# Substitutions in a minibinder directed at a gammaproteobacterial sulfurtransferase

The starting design is a helical minibinder of 80 residues that sits against a sulfurtransferase from Gammaproteobacteria, mainly through its second and third helices. All structures and binding effects described here are computed predictions, and none has been measured.

Target sequence: MTADIAFDAYGFLTDPEAWNEEVAQAIAEKLGLGRLTEDHWNIIGYVREHYLKTGAIHPPEEICHRFHLDKRCIWQLFKGPLELWKVAGLPYPGAEAYTYMADMEPPA

Starting design: MSIEELLKKRLKEAAKKGRSGYPYAPEVFFEVLLEAGASDEEIDEFFDLVEERMPKKEDKEEERNAKREDAILEVVRENQ

The predicted pose of the binder on its target:
């Protein structure tokens, strides 16, 4: 049993290796997203893979474009980029990235 | 105007509006590719190429951020 599930003061999972689909679904319920769909899981997996591998943070519109979804899909599916980051179980991304995610408005 | 010239222009404009540093550069890049008429496949390929040049996460955040913008410019320069 390796499940020490700890969140920091801002609600980010501290150890991304403790993440699994049950943890993600629990976070999603806390954020009011309901049951995660296939589109949710595809985006979550993409964000986790690229950030954990290279530290890349992809713009929401580029993510939506890659999955052939509406340009506002991150707000439609996750309520915003910050919520996506939390459901994806990724750690605090640094002050610049946090401000970017927290302050971003959906495209018109 | 080349994609590289347009990208440099848009990055400078974004910086004047306080949208400087990582992660704004990839957002500007995406917008430039759309404006230039890149196909869906080309946009995906450009982002994949940029990621291939990304530093390891072990680097300091500031160094990674500078290298990310440089990687974007290099990919555009090489594929004009």
């Amino acid at each position: 049993m390796t499940a020490d599930i700890a969140f920091d003061a801002y609600g980010f999972l501290t150890d991304p290796e403790a993440w699994n689909e049950e943890v993600a679904q629990a976070i999603a319920e806390k954020l009011g997203l309901g049951r995660l769909t296939e589109d949710h899981w595809n985006i979550i997996g993409y964000v986790r893979e690229h950030y954990l591998k290279t530290g890349a943070i992809h713009p929401p519109e580029e993510i939506c474009h890659r999955f052939h979804l509406d340009k506002r899909c991150i707000w439609q599916l996750f309520k915003g980029p910050l919520e996506l980051w939390k459901v994806a179980g990724l750690p605090y991304p640094g002050a610049e990235a946090y401000t970017y995610m927290a302050d971003m408005e959906p495209p018109a | 105007m080349s994609i590289e010239e347009l990208l440099k222009k848009r990055l400078k404009e974004a910086a004047k509006k306080g949208r400087s540093g990582y992660p704004y550069a990839p957002e500007v890049f995406f917008e430039v590719l759309l404006e230039a008429g890149a196909s869906d496949e080309e946009i995906d390929e450009f982002f994949d190429l940029v990621e291939e040049r990304m530093p390891k996460k072990e680097d300091k955040e500031e160094e990674r951020n500078a290298k990310r913008e440089d990687a974007i410019l290099e990919v555009v320069r090489e594929n004009q």

From binder helix 2, Tyr22, Pro23, Tyr24, Pro26 and Glu27 cover a patch around target Ile57, Pro59 and Tyr100, while the binder's Phe30 lies against target Glu61, Glu62 and His65. Helix 3 runs from target His65 and Arg66 toward target His50, Thr54 and His58. Helix 4 adds polar contacts with target Thr54, Gly55 and Glu96.

## Y24I, D40T and M54S

The variant carrying Y24I, D40T and M54S comes out about level with the starting design in the prediction. Binder Ile24 rests on target Tyr100 as the tyrosine did. Binder Thr40 gives up the hydrogen bond to target His65 but touches that residue and target His68, and position 54 has no lasting contact either way. The lost bond appears dispensable in this combination, and the starting design is retained.

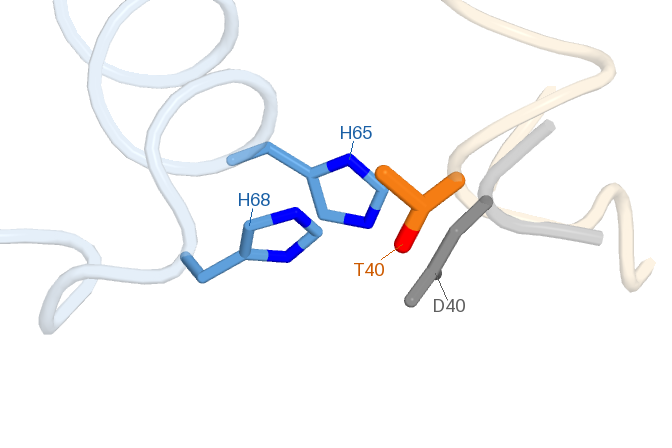
D40T beside target His65 and His68, with the old side chain in gray, the new one in orange and target residues in blue. The close-ups each come from a single predicted structure, whose polar contacts are dashed; the discussion ignores those that don't recur across predictions.

## P26M and E27Q

With P26M and E27Q, the binder comes out ahead of the starting design in the prediction. Binder Met26 takes over the contact with target Pro59. Binder Gln27 keeps the glutamate's contact with Pro59 and its hydrogen bond to target Tyr100, and now also lies against that tyrosine. Helix 4 loses both a hydrogen bond and a like-charge approach to target Glu96. Flexible, uncharged side chains may suit this largely nonpolar patch, although neither substitution is isolated. Both are carried forward.

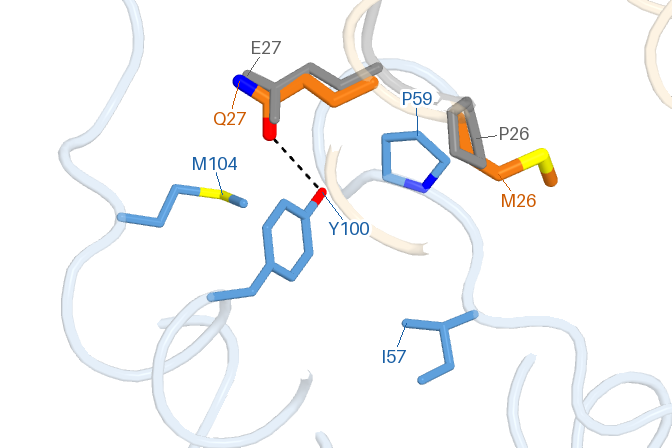
E27Q and P26M with target Ile57, Pro59, Tyr100 and Met104.

## F46Y and K60E

F46Y and K60E leave the prediction essentially unchanged from the best design so far. Neither binder position, one in helix 3 and one in a loop, holds a contact with the target before or after, which is consistent with the result. The pair is not adopted.

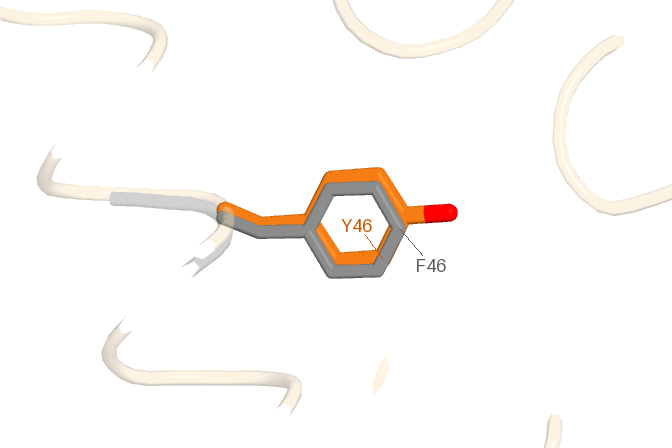
F46Y, with no target residue near enough to be drawn.

## F30D and P55E

Combining F30D with P55E puts the variant far behind in the prediction. Binder Phe30 spreads across target Glu61, Glu62 and His65, whereas Asp30 gives up that coverage and brings a negative charge near target Glu61. Binder position 55 only grazes target Thr54 in either form. Lost packing and repulsion at position 30 are the likelier explanation, and both substitutions are dropped.

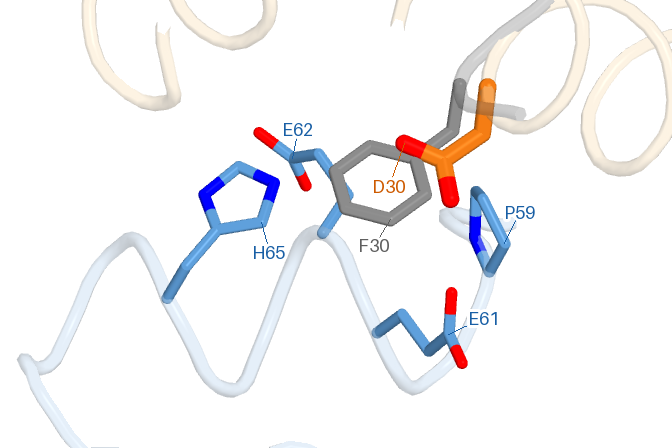
F30D with target Pro59, Glu61, Glu62 and His65.

## Q27Y and R68Q

The Q27Y and R68Q variant comes out behind the best design so far. Binder Tyr27 still meets target Pro59 and Tyr100 but lacks the glutamine's hydrogen bond to the latter. Binder Gln68 bonds to the backbone of target Gly55, where arginine bonded to that of Thr54. Either change in hydrogen bonding could account for the predicted loss, and neither substitution is kept.

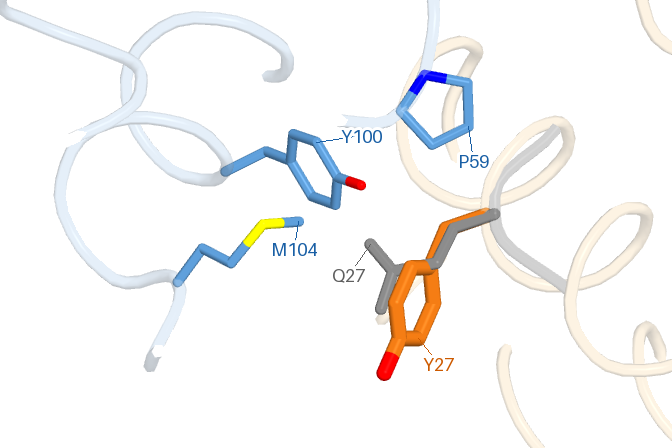
Q27Y near target Pro59, Tyr100 and Met104.

## Q27F and F47L

In the prediction, Q27F with F47L comes out far behind. Binder Phe27 touches target Tyr100 and Met104, but it leaves Pro59 and has no polar group to bond with the tyrosine. Binder Leu47 retains contact with target Pro59 and Glu62 and adds His58, while binder Phe30 and Ile43 both slip off target His65. The pair seems to disturb the seating of both helices and is set aside.

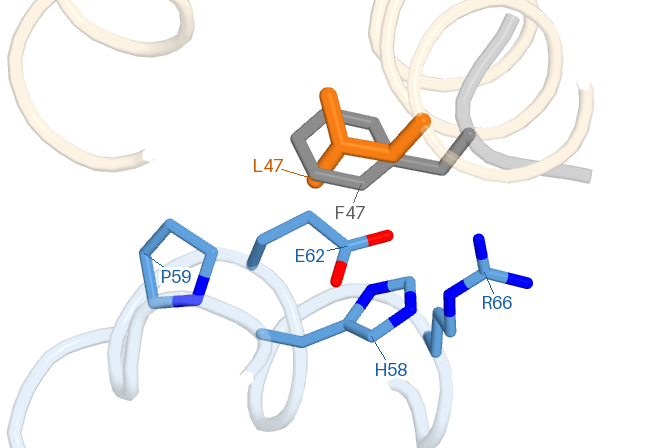
F47L among target His58, Pro59, Glu62 and Arg66.

## E51Q and M54R

E51Q and M54R together fall far behind in the prediction. Binder Glu51 forms hydrogen bonds with target His50, Thr54 and His58, and the similarly sized Gln51 merely brushes the site. Binder Arg54 gains a bond to the backbone of target Thr54 but leaves Ala56. This histidine-lined site plausibly prefers a carboxylate, a stronger hydrogen-bond acceptor than an amide. The best design so far stands.

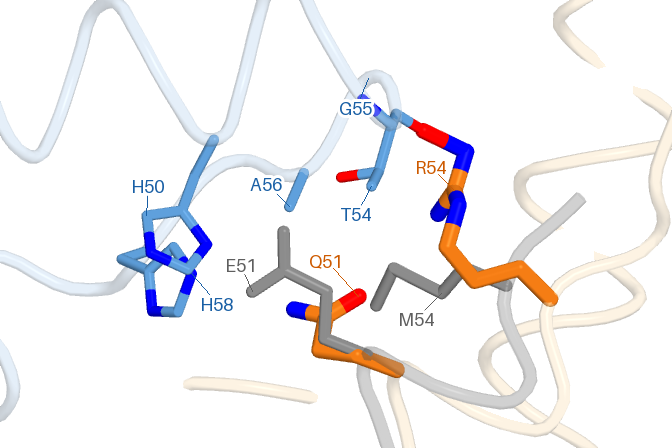
E51Q and M54R with target His50, Thr54, Gly55, Ala56 and His58.

## F29L, E69I and L73F

A variant with F29L, E69I and L73F comes out ahead in the prediction. None of these binder positions engages the target steadily, before or after. Elsewhere, binder Phe47 reaches target His58, and binder Arg68 loses its contacts with target Thr54 and Gly55. The contacts do not explain the gain, though altered packing within the binder is a possibility. All three substitutions are carried forward.

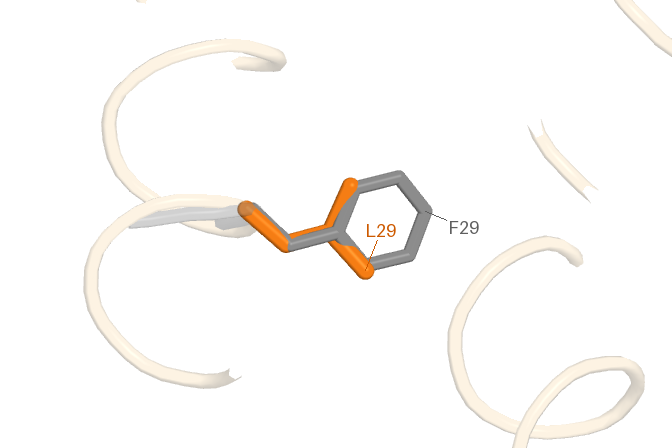
F29L, with no target residue close enough to appear.

## D40Y and D44Q

D40Y paired with D44Q comes out behind the new best design so far. Binder Tyr40 keeps the hydrogen bond to target His65 and adds one to target Glu61. Binder Gln44 removes a like-charge approach to target Glu62 while staying on Arg66. However, binder Phe30 and Ile43 both lose contact with target His65, which may outweigh those apparent gains in the prediction. Both aspartates remain.

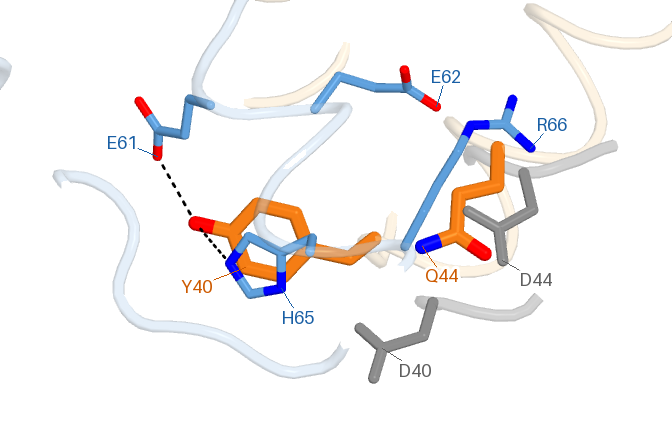
D44Q and D40Y facing target Glu61, Glu62, His65 and Arg66.

## Y22R and M26W

The prediction places the Y22R and M26W variant behind. Binder Tyr22 lies against target Ile57 and bonds to its backbone, whereas Arg22 makes only glancing contacts. Binder Trp26 covers more than methionine, reaching target Ala56 and His58 as well as Pro59. Losing the tyrosine's hold is a reasonable explanation, although the bulky tryptophan may also contribute. Neither is retained.

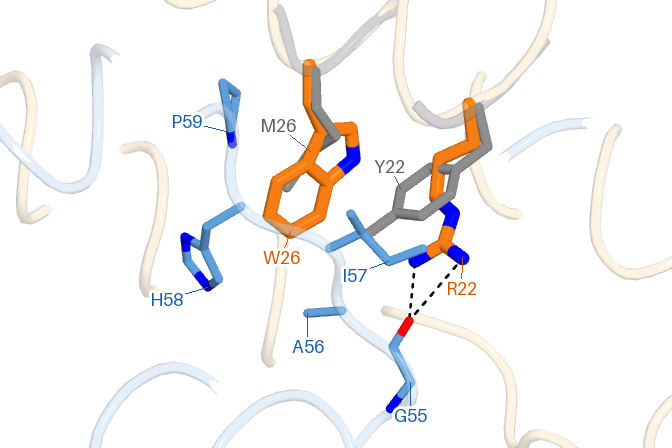
Y22R and M26W along target Gly55, Ala56, Ile57, His58 and Pro59.

## M26A and N65L

With M26A and N65L, the design comes out behind in the prediction. Binder Ala26 still touches target Pro59 but offers much less nonpolar surface than methionine. Binder Asn65, which again bonds to target Glu96 in the best design so far, becomes a leucine with no lasting contact. This variant cannot separate the two losses, and it is discarded.

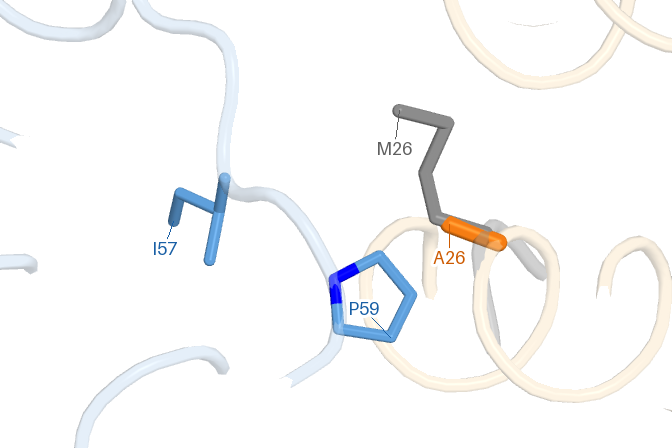
M26A next to target Ile57 and Pro59.

## P23M, D40N and E51V

P23M, D40N and E51V leave the variant far behind in the prediction. Binder Val51 stays against target Thr54 and Ala56 but cannot make the glutamate's hydrogen bonds. Binder Met23 gains contact with target Ile57 as binder Tyr22 loses its packing there, and binder Asn40 preserves the interactions with target His65. As with E51Q, the broken polar network is the leading suspect. None of the substitutions is kept.

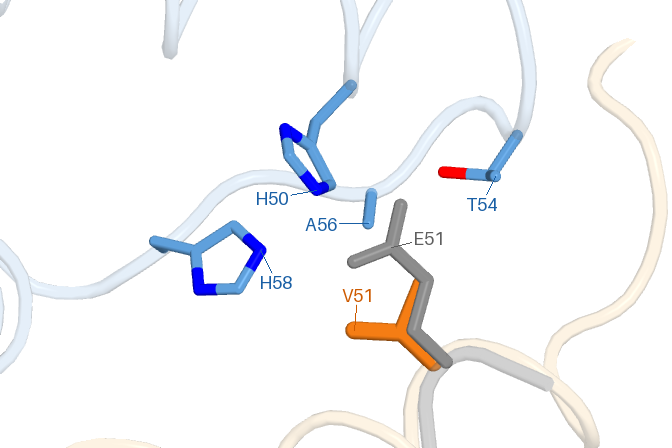
E51V with target His50, Thr54, Ala56 and His58.

## Y24L, F30K and D40Y

The combination of Y24L, F30K and D40Y comes out far behind in the prediction. Binder Lys30 forms a salt bridge with target Glu61 in place of the phenylalanine's broad contact. Binder Leu24 scarcely reaches target Tyr100, and hydrogen bonds disappear from binder positions 27 and 40 to target Tyr100 and His65, respectively. A surface charge pair, which competes with water, apparently cannot offset these losses. The variant is dropped.

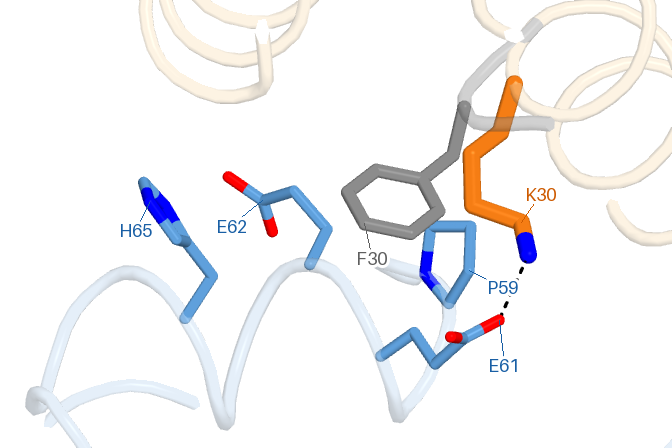
F30K opposite target Pro59, Glu61, Glu62 and His65.

## F30L and F47I

Introducing F30L and F47I puts the design behind in the prediction. Binder Leu30 settles on target Pro59 instead of target Glu61, Glu62 and His65. Binder Ile47 keeps the same partners as the phenylalanine, target His58, Pro59 and Glu62. The shorter, branched side chains may cover this surface less fully than flat rings, and both phenylalanines stay.

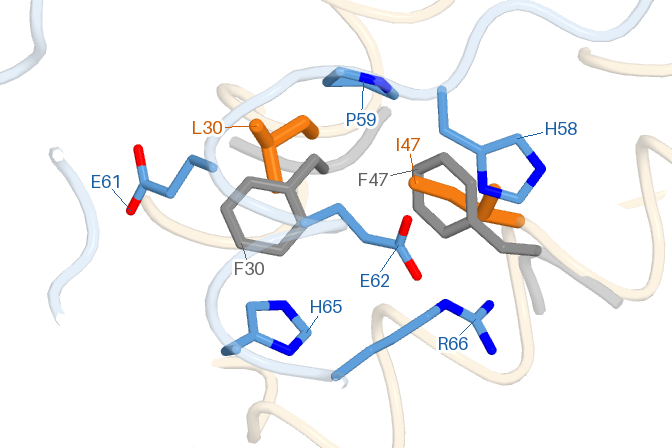
F47I and F30L with target His58, Pro59, Glu61, Glu62, His65 and Arg66.

## F46Y and M54K

F46Y together with M54K comes out ahead in the prediction. Binder Lys54 rests against target Thr54, whereas methionine touched Ala56. Binder Arg68 regains its bond to the backbone of target Thr54, and binder Phe47 leaves target His58. Binder Tyr46 has no stable target contact, and it made no difference when paired with K60E. The lysine, perhaps better suited to a polar edge, is therefore the likelier contributor, though it is not tested alone. Both substitutions are carried forward.

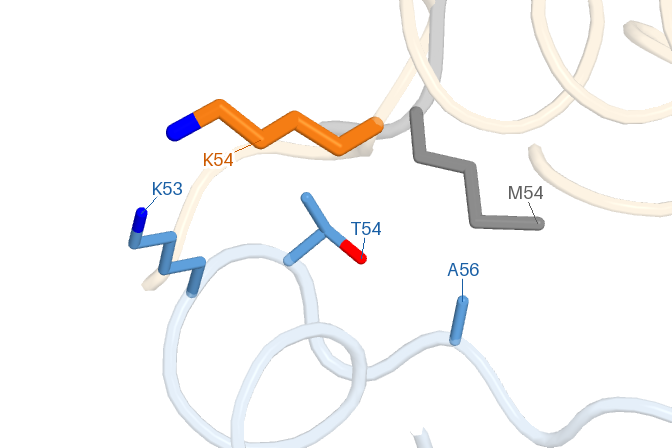
M54K beside target Lys53, Thr54 and Ala56.

## F30M, E61A and N65A

The F30M, E61A and N65A variant comes out about even with the best design so far. Binder Met30 reproduces the phenylalanine's contacts with target Glu61, Glu62 and His65, suggesting that nonpolar reach matters more here than aromaticity. The alanines remove faint contacts at binder position 61 and the hydrogen bond from binder Asn65 to target Glu96, with no net predicted cost. The substitutions are not adopted.

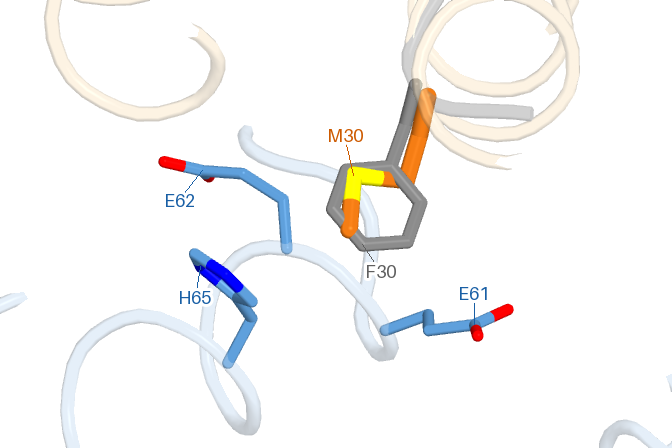
F30M with target Glu61, Glu62 and His65.

## D48L and N65V

D48L and N65V send the design far behind in the prediction. Binder Leu48 loses the aspartate's salt bridge to target Arg66, which pairs with binder Asp44 instead. Binder Val65 only skims target Glu96, and binder Tyr22 loses its bond to the backbone of target Ile57. Because removing Asn65 is tolerated in the preceding variant, the lost salt bridge is the more probable cause, though an effect specific to valine is possible. Neither substitution is kept.

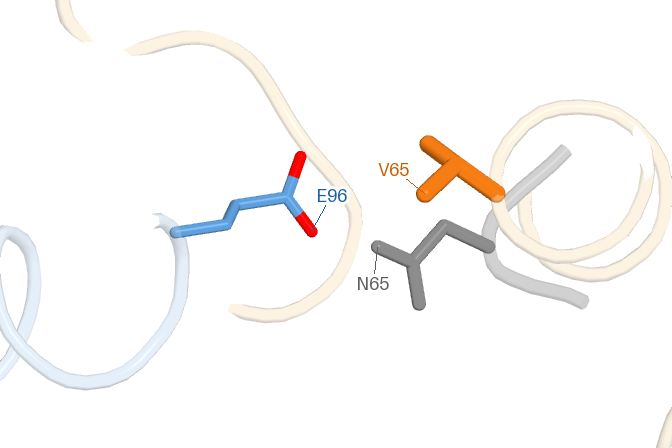
N65V near target Glu96.

## The design with P26M, E27Q, F29L, F46Y, M54K, E69I and L73F

The best design overall carries these seven substitutions. It comes out far ahead of the starting design in the prediction, and its interface is modelled with confidence.

Final design: MSIEELLKKRLKEAAKKGRSGYPYAMQVLFEVLLEAGASDEEIDEYFDLVEERKPKKEDKEEERNAKRIDAIFEVVRENQ

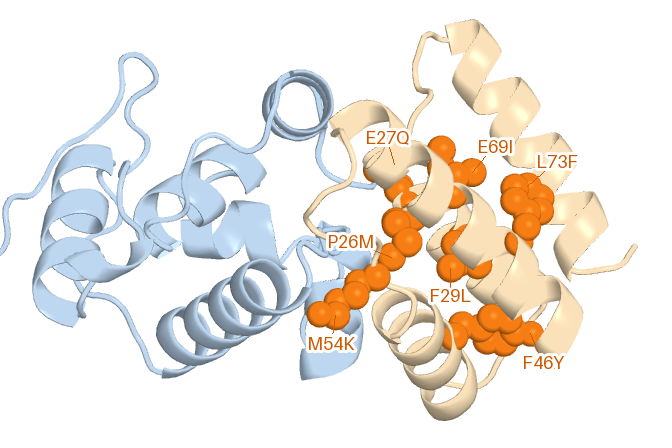
The final complex, with the target in pale blue, the binder in pale orange and side chains that differ from the start as orange spheres.

## What this target wants from a binder

Since every variant combines substitutions, the preferences at single positions are inferences. On binder helix 3, the predictions favor carboxylates with specific partners: Glu51 for target His50, Thr54 and His58, and Asp48 for target Arg66. Every variant replacing either comes out far behind.

Nonpolar coverage is favored too. Binder position 30 does best with phenylalanine or methionine spanning target Glu61, Glu62 and His65, alongside binder Ile43 on His65 and binder Phe47 and Met26 on target Pro59. Binder Tyr22 and Gln27 each combine packing with a hydrogen bond, to target Ile57 and Tyr100 respectively. Lysine appears to suit binder position 54, and residues outside the interface can also improve predicted binding.

The predictions argue against charged residues or leucine at binder position 30, aromatic rings at 27, branched aliphatic side chains at 47 and tyrosine at 40. They also disfavor changes that pull binder Phe30 or Ile43 away from target His65, even when a new hydrogen bond or salt bridge appears in exchange.